# Tuning a nanobody against a phage tail assembly protein

The target is a phage tail assembly protein from Prevotellaceae.

Target sequence: MPEKNGVINILVNGKAYPCRSSMGAMLRFKKLTGKEVTEAGENLSEMCTYLFCCVASACKVDGIEFDMDLMSFADNISPEDMMQWSEAISEEPGEDPENDAEADAEKKS

Starting nanobody, numbered sequentially along the chain: QVQLQESGGGLVQPGGSLRLSCAASGFTFSKSLMYWVRQAPEKGLEWVSTILEGGDATYYKDSVKGRFTVSRDNAKNTLYLQMNSLKPEDAAQYYCATLRIIGFIIRLYRGQGTQVTVSS

Predicted structure:
Amino acid sequence: MPEKNGVINILVNGKAYPCRSSMGAMLRFKKLTGKEVTEAGENLSEMCTYLFCCVASACKVDGIEFDMDLMSFADNISPEDMMQWSEAISEEPGEDPENDAEADAEKKS
Amino acid sequence: QVQLQESGGGLVQPGGSLRLSCAASGFTFSKSLMYWVRQAPEKGLEWVSTILEGGDATYYKDSVKGRFTVSRDNAKNTLYLQMNSLKPEDAAQYYCATLRIIGFIIRLYRGQGTQVTVSS
Repeated sequence: MPEKNGVINILVNGKAYPCRSSMGAMLRFKKLTGKEVTEAGENLSEMCTYLFCCVASACKVDGIEFDMDLMSFADNISPEDMMQWSEAISEEPGEDPENDAEADAEKKS
Repeated sequence: QVQLQESGGGLVQPGGSLRLSCAASGFTFSKSLMYWVRQAPEKGLEWVSTILEGGDATYYKDSVKGRFTVSRDNAKNTLYLQMNSLKPEDAAQYYCATLRIIGFIIRLYRGQGTQVTVSS
């Protein structure tokens, strides 16, 4: 599994849920906030909201029951949880151009 | 590009104090949740502290609570960690870090770190 995409299992009240970026997560975010995800990333509440959307979408796809609303989700996570969920993405700044080039090379092979 | 530069580490005796600083650029610091994390040899990355964008809410790992104080100066784009009553178990490379949504994924950005050594 590529860890760079933010795909993780997260714990909420001791139960593991998948968390993945997806078109479904982005559309859920737009429905909840009125904003595109590309406009987010500078606001704590929007960060939490996008995480919720990623979990909800991944659960739907995987057939896992996820019956929390946003506020229940937010009540059960902490800043430490958010850091741990990003653990697989602790890469050095400035890596993006190299990743794009390697992805193109892989596609051409 | 997000840039984070830690400083203020050094060698200190048990019970001593250090003040770490982190200069930030390439993102809107005043709207960002900020972290201090650390890594000791042979251990994974460990959460130490978090401060919300306004600076009015702070969170600490239990083992440092009461000894460490996180703060920020949003006018200077600078994050601080005041470390008092240092113990040998606090020795580690200390990083400031932030989470961002970039290209529809969540990423943790951190600097190069600053070394804290505690020995008599």

All structures and outcomes here come from computed predictions, not from measurements of affinity.

## Side chains in CDR1, CDR2 and CDR3

The first candidate, Y35P, is predicted to weaken binding greatly compared with the starting nanobody, which remains the reference. In CDR1, Tyr35 hydrogen-bonds to the backbone of target Pro79 and rests against both Pro79 and Met83. Proline has neither the reach nor the hydroxyl to do this, and it may also distort the nanobody's backbone. The candidate cannot be placed reliably on the target, so both explanations are inferences.

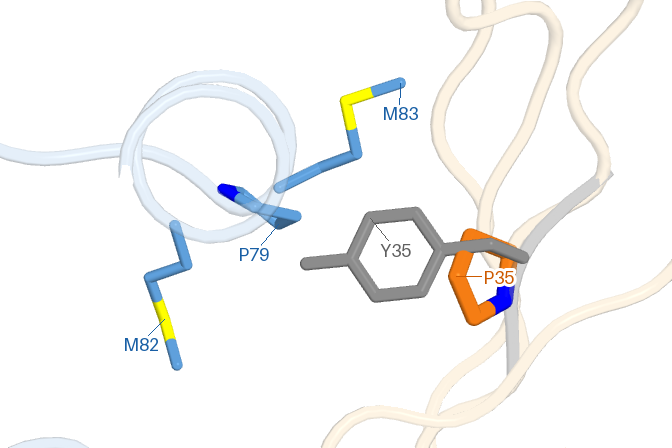
Y35P is laid onto the reference pose, with the old side chain in gray, the new one in orange and target Pro79, Met82 and Met83 in blue. Each close-up shows one of several predicted models, with close polar atoms joined by dashes; the discussion ignores those that don't recur across predictions.

R107Q leaves predicted binding about the same, and the reference is kept. Arg107 in CDR3 only grazes target Asp96, while glutamine, in a shifted pose, grazes target Ser90. The positive charge seems to contribute little, even with an acidic residue nearby.

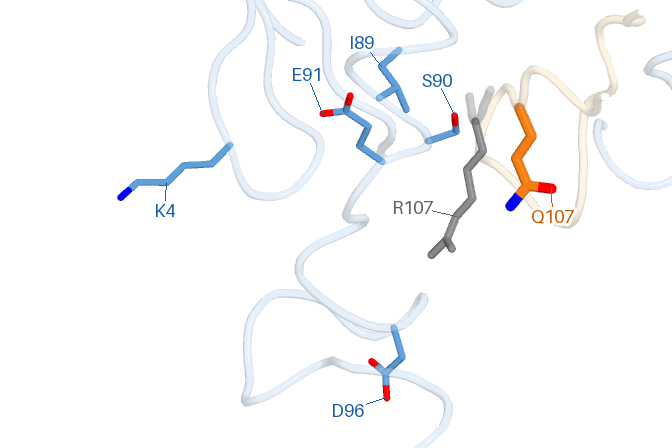
R107Q is shown with target Lys4, Ile89, Ser90, Glu91 and Asp96.

K31E is also predicted to make little difference to binding and is set aside. Lysine and glutamate at this CDR1 position both make only faint contact with target Glu42 and Asn43. Reversing the charge should be costly if Lys31 formed an important salt bridge with Glu42, so the result suggests that it does not.

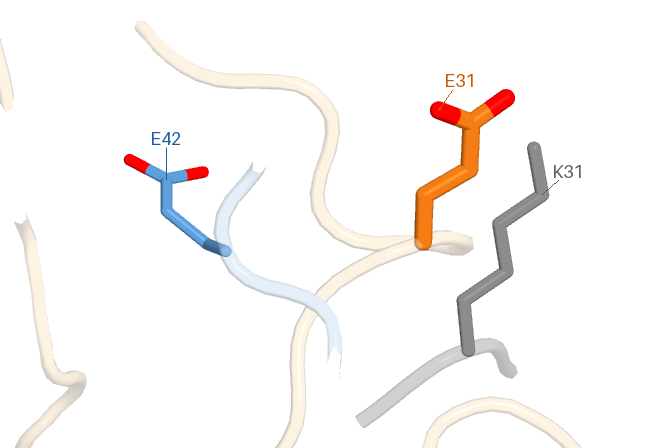
K31E appears beside target Glu42.

Together, Y35F/Y59F are predicted to weaken binding, so both tyrosines stay. In the reference, Tyr35 hydrogen-bonds to the backbone of target Pro79, and Tyr59 in CDR2 lies against the same proline. Phenylalanine keeps each ring but removes its hydroxyl. Losing the Tyr35 hydrogen bond is a plausible cause, but the candidate has no dependable pose, and the effects of the two changes cannot be separated.

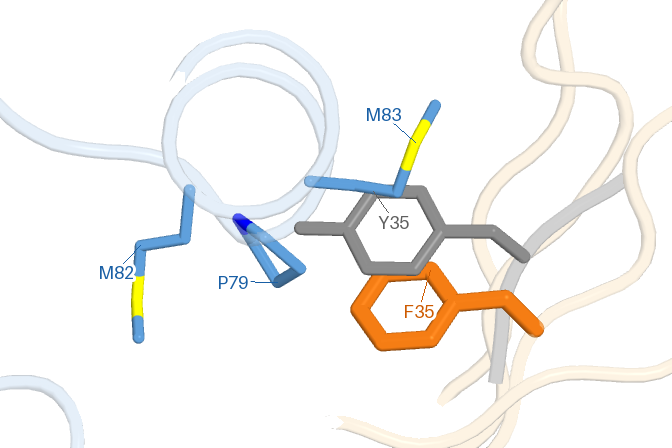
The Y35F change is shown with target Pro79, Met82 and Met83.

With K31E/I105L, predicted binding holds roughly steady and the reference stands. Glu31 again brushes target Glu42 and Asn43. In CDR3, Ile105 just reaches target Ser21, and leucine adds glancing contacts with target Ile89 and Glu95 as the pose moves. Coming near more residues apparently gains little when none is engaged closely.

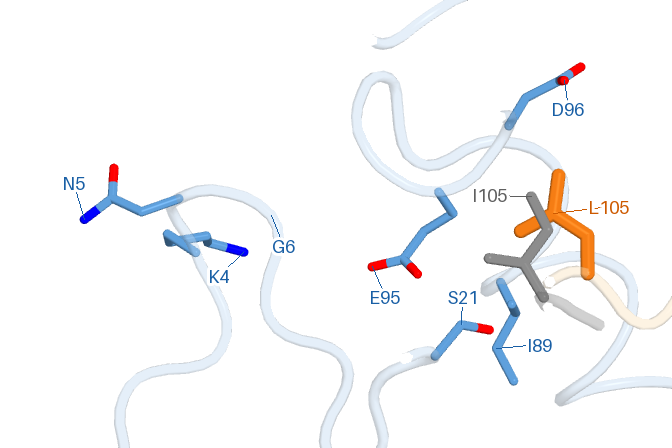
The I105L change is drawn among target residues including Ser21, Ile89 and Glu95.

L108P is predicted to weaken binding and is not kept. Leu108 in CDR3 has only a marginal contact with target Ser86, which hardly explains the loss, and the candidate's placement is uncertain. Proline restricts the backbone and removes an amide hydrogen, so it may disturb the way CDR3 is presented.

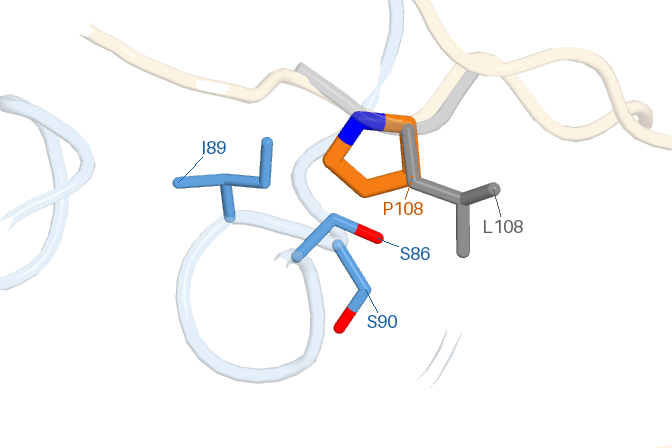
L108P is laid onto the reference pose near target Ser86, Ile89 and Ser90.

## Around target Glu42 to Leu44 and Ser21

K31N/L52A is predicted to strengthen binding, and this candidate becomes the reference. Where Lys31 only skimmed target Glu42 and Asn43, Asn31 forms a backbone-to-backbone hydrogen bond with Asn43. In CDR2, shortening Leu52 to alanine gives up most of its contact with target Leu44.

The pose shifts, and new contacts appear elsewhere. Tyr59 meets target Leu44, Ile101 makes a backbone hydrogen bond to target Glu42, and Phe104 settles against target Ser21. A smaller residue at position 52 may let the nanobody seat differently, or asparagine may favor a useful CDR1 shape. Neither change is tested alone, so the gain belongs to the pair.

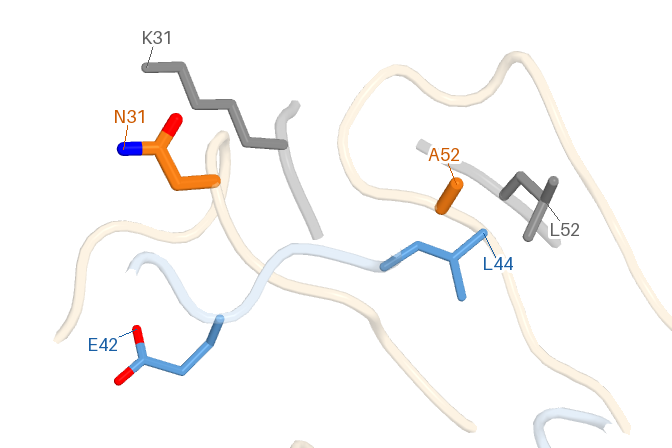
K31N/L52A is shown with target Glu42 and Leu44.

Against this new reference, L33P/G103S is predicted to weaken binding and is dropped. Leu33 in CDR1 lies against target Leu44 and shares a backbone hydrogen bond with target Glu42. Proline contacts Glu42, Asn43 and Leu44 but loses that bond. In CDR3, Gly103 lightly touches target Val37 and Thr38, whereas serine finds no consistent partner.

The altered pose adds some packing through the nanobody's Thr50, Leu99 and Phe104. However, Tyr35 lets go of target Pro79, and Glu53 loses a hydrogen bond to the backbone of target Leu44. The added packing appears not to repay the lost bonds, although neither change can be singled out.

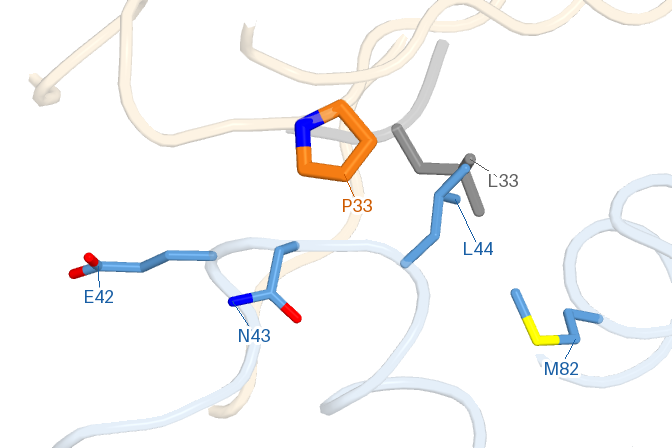
The L33P change appears with target Glu42, Asn43, Leu44 and Met82.

I105T has no clear effect on predicted binding, so isoleucine stays. Threonine, like isoleucine, sits at the very edge of contact with target Ser21. Since a smaller, more polar residue does about as well, position 105 probably buries little hydrophobic surface against the target.

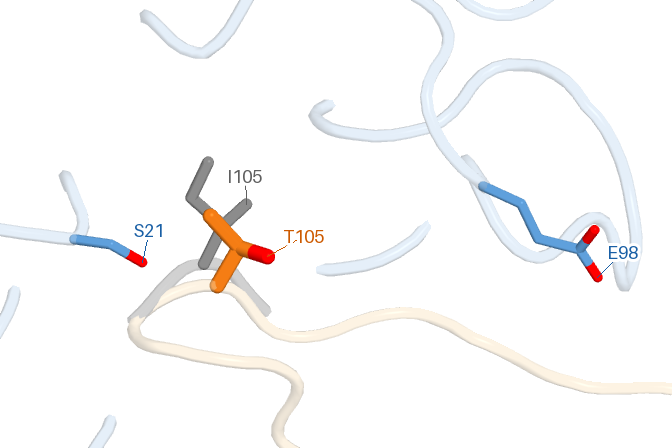
I105T is shown near target Ser21 and Glu98.

The next change, E53T, is predicted to weaken binding and is not carried forward. Glu53 in CDR2 runs along target Asn43 and hydrogen-bonds to the backbone of Leu44. Threonine scarcely reaches Asn43 and makes no such bond, probably because it is too short. As the pose shifts, Ser32 gains a hydrogen bond to target Glu42, but Ile101 loses its own bond to that residue and Tyr59 leaves target Leu44.

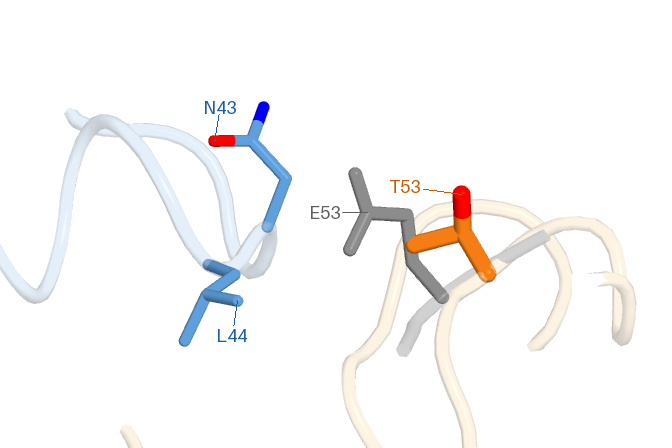
E53T is drawn beside target Asn43 and Leu44.

For Y59I, the prediction is much weaker binding, and the reference is unchanged. Tyr59 now contacts both Leu44 and Pro79 of the target, linking two segments that are far apart in sequence. Isoleucine is hydrophobic but shorter and branched near the backbone, and it may be unable to span them as a flat ring does. No trustworthy pose is available to check this.

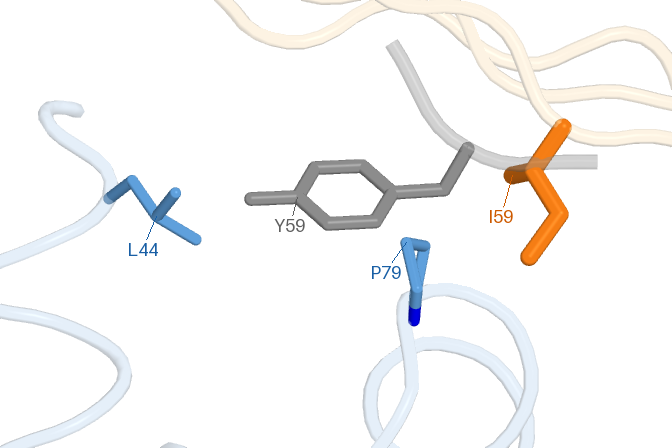
Y59I is shown with target Leu44 and Pro79.

## CDR2 and CDR3 along the target's helices and loops

F104G is predicted to strengthen binding and gives the new reference. Phe104 in CDR3 leans on target Ser21 and Met26, with backbone hydrogen bonds to Ser21 and Tyr50. Glycine keeps only the bond to Tyr50, while elsewhere Leu33 gains contact with target Met47.

The local contacts do not explain the gain, since most of them disappear. Glycine can adopt backbone angles that are unfavorable for other residues, so it may let the loop relax, or the bulky ring may have hindered the fit of its neighbors.

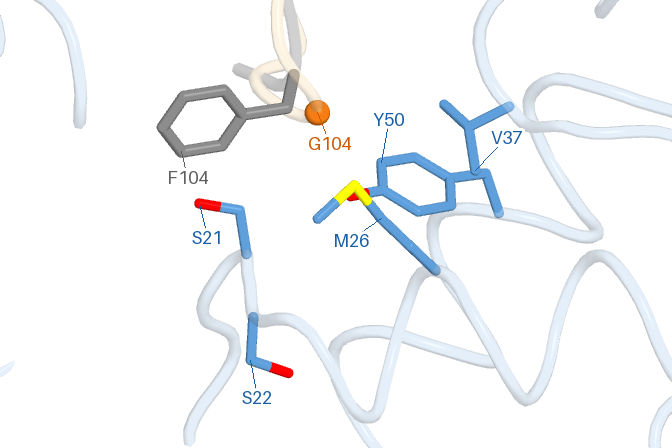
F104G appears with target Ser21, Ser22, Met26, Val37 and Tyr50.

E53V is predicted to weaken binding, so glutamate is retained. Valine still rests against target Asn43, but its side chain cannot hydrogen-bond to the Leu44 backbone. The pose moves and Ile106 gains contact with target Ser86. At the same time, Asn31 and Ile101 lose their bonds to target Asn43 and Glu42, and Leu33 parts from target Met47. Threonine and valine both give up the Leu44 bond and unsettle other contacts, which suggests that Glu53 helps hold the nanobody in position.

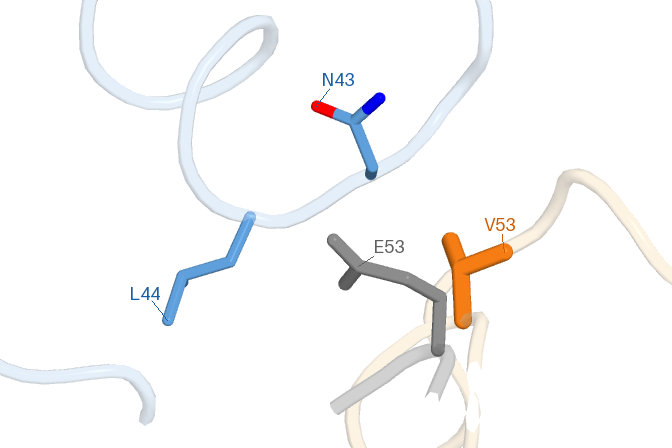
E53V is shown next to target Asn43 and Leu44.

Predicted binding strengthens with L108F, which is carried into the reference. In the current pose, Leu108 lies against target Met83, and phenylalanine extends that contact to Glu87, one helical turn along. Tyr35 gains a hydrogen bond to the Met83 backbone, and both Leu99 and Ile106 close in on target Ser86. Contacts between Ile106 and target Trp85, and between Arg107 and target Pro97, are lost. The broader ring plausibly covers this face of the helix well enough to outweigh those losses.

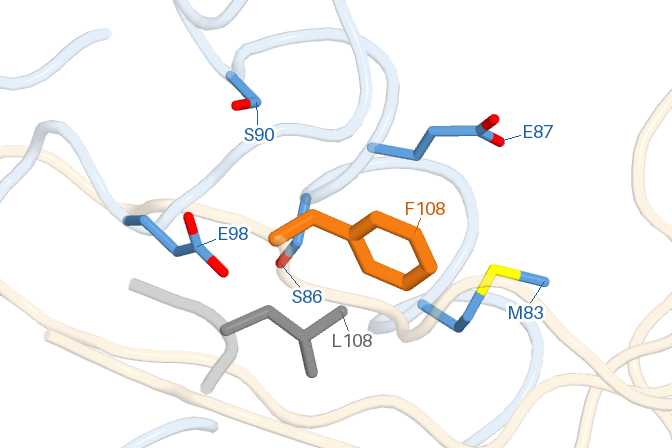
L108F is drawn with target Met83, Ser86, Glu87, Ser90 and Glu98.

Applied to this reference, Y59I is again predicted to weaken binding sharply and is rejected. Tyr59 still bridges target Leu44 and Pro79, and the isoleucine candidate again has no reliable placement. The changes in CDR3 do not seem to make that bridge dispensable.

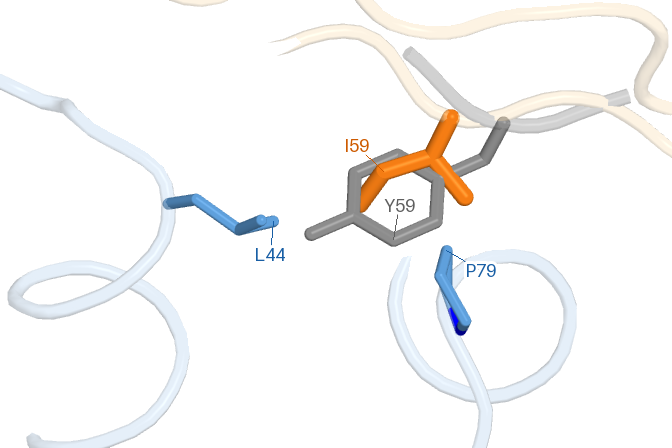
Y59I appears alongside target Leu44 and Pro79.

I105L on its own leaves predicted binding essentially unchanged, and the reference is kept. Both side chains make only slight contact with target Ser21. This agrees with the earlier leucine and threonine candidates and points to a tolerant position at the rim of the interface.

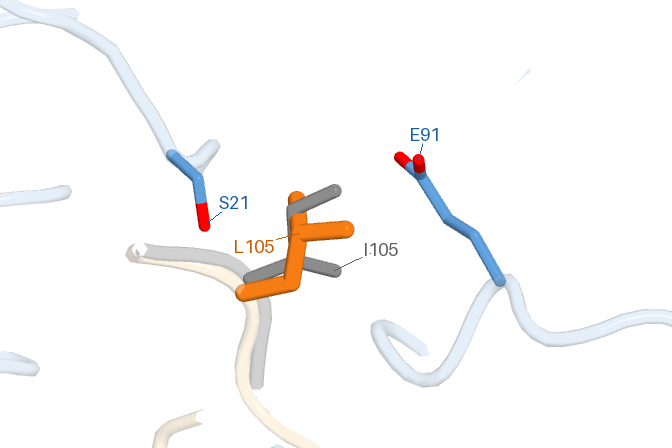
I105L is shown with target Ser21 and Glu91.

## The interface as a whole

The best design overall carries K31N/L52A/F104G/L108F. It is predicted to bind far more strongly than the starting nanobody, with moderate confidence in the modelled interface.

Final sequence: QVQLQESGGGLVQPGGSLRLSCAASGFTFSNSLMYWVRQAPEKGLEWVSTIAEGGDATYYKDSVKGRFTVSRDNAKNTLYLQMNSLKPEDAAQYYCATLRIIGGIIRFYRGQGTQVTVSS

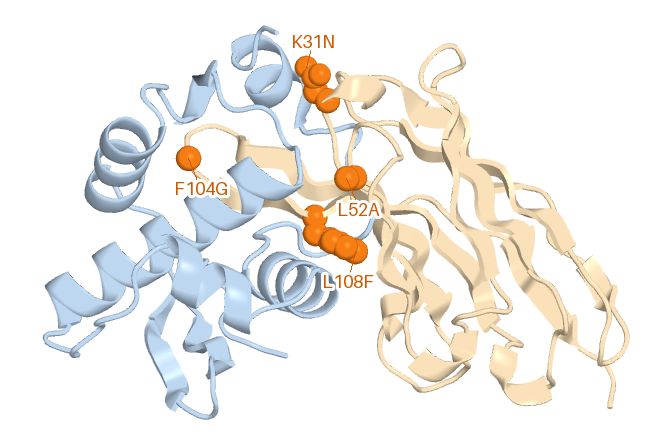
The whole final complex is shown with the target in pale blue, the nanobody in pale orange and the side chains that differ from the start as orange spheres.

Along the target helix from Pro79 to Glu87, the predictions favor aromatic and hydrophobic side chains. Tyr35 supplies both a ring and hydrogen bonds to the target backbone, Phe108 covers Met83 and Glu87, and Tyr59 joins Pro79 to Leu44. The nanobody's framework residues Val37, Leu45, Trp47 and Thr50 also line this helix, although no candidate tests them.

At target Glu42 to Leu44, the predictions favor hydrogen bonds involving the backbone. The nanobody's Asn31, Leu33 and Ile101 bond through their own main chain, while position 53 is best served by a long hydrogen-bond acceptor such as glutamate. Asn31 is favored in combination with a small Ala52, and Arg100 adds a modelled salt bridge to target Glu42.

In CDR3, the untested Leu99, Ile101 and Ile106 together provide a hydrophobic surface for target Val37, Met47, Tyr50, Leu51 and Ser86. Glycine is preferred to phenylalanine at position 104, while positions 105 and 107 tolerate the changes tried. The predictions argue against proline at 35 or 108, short branched residues at 53, isoleucine at 59, and the pairs Y35F/Y59F and L33P/G103S.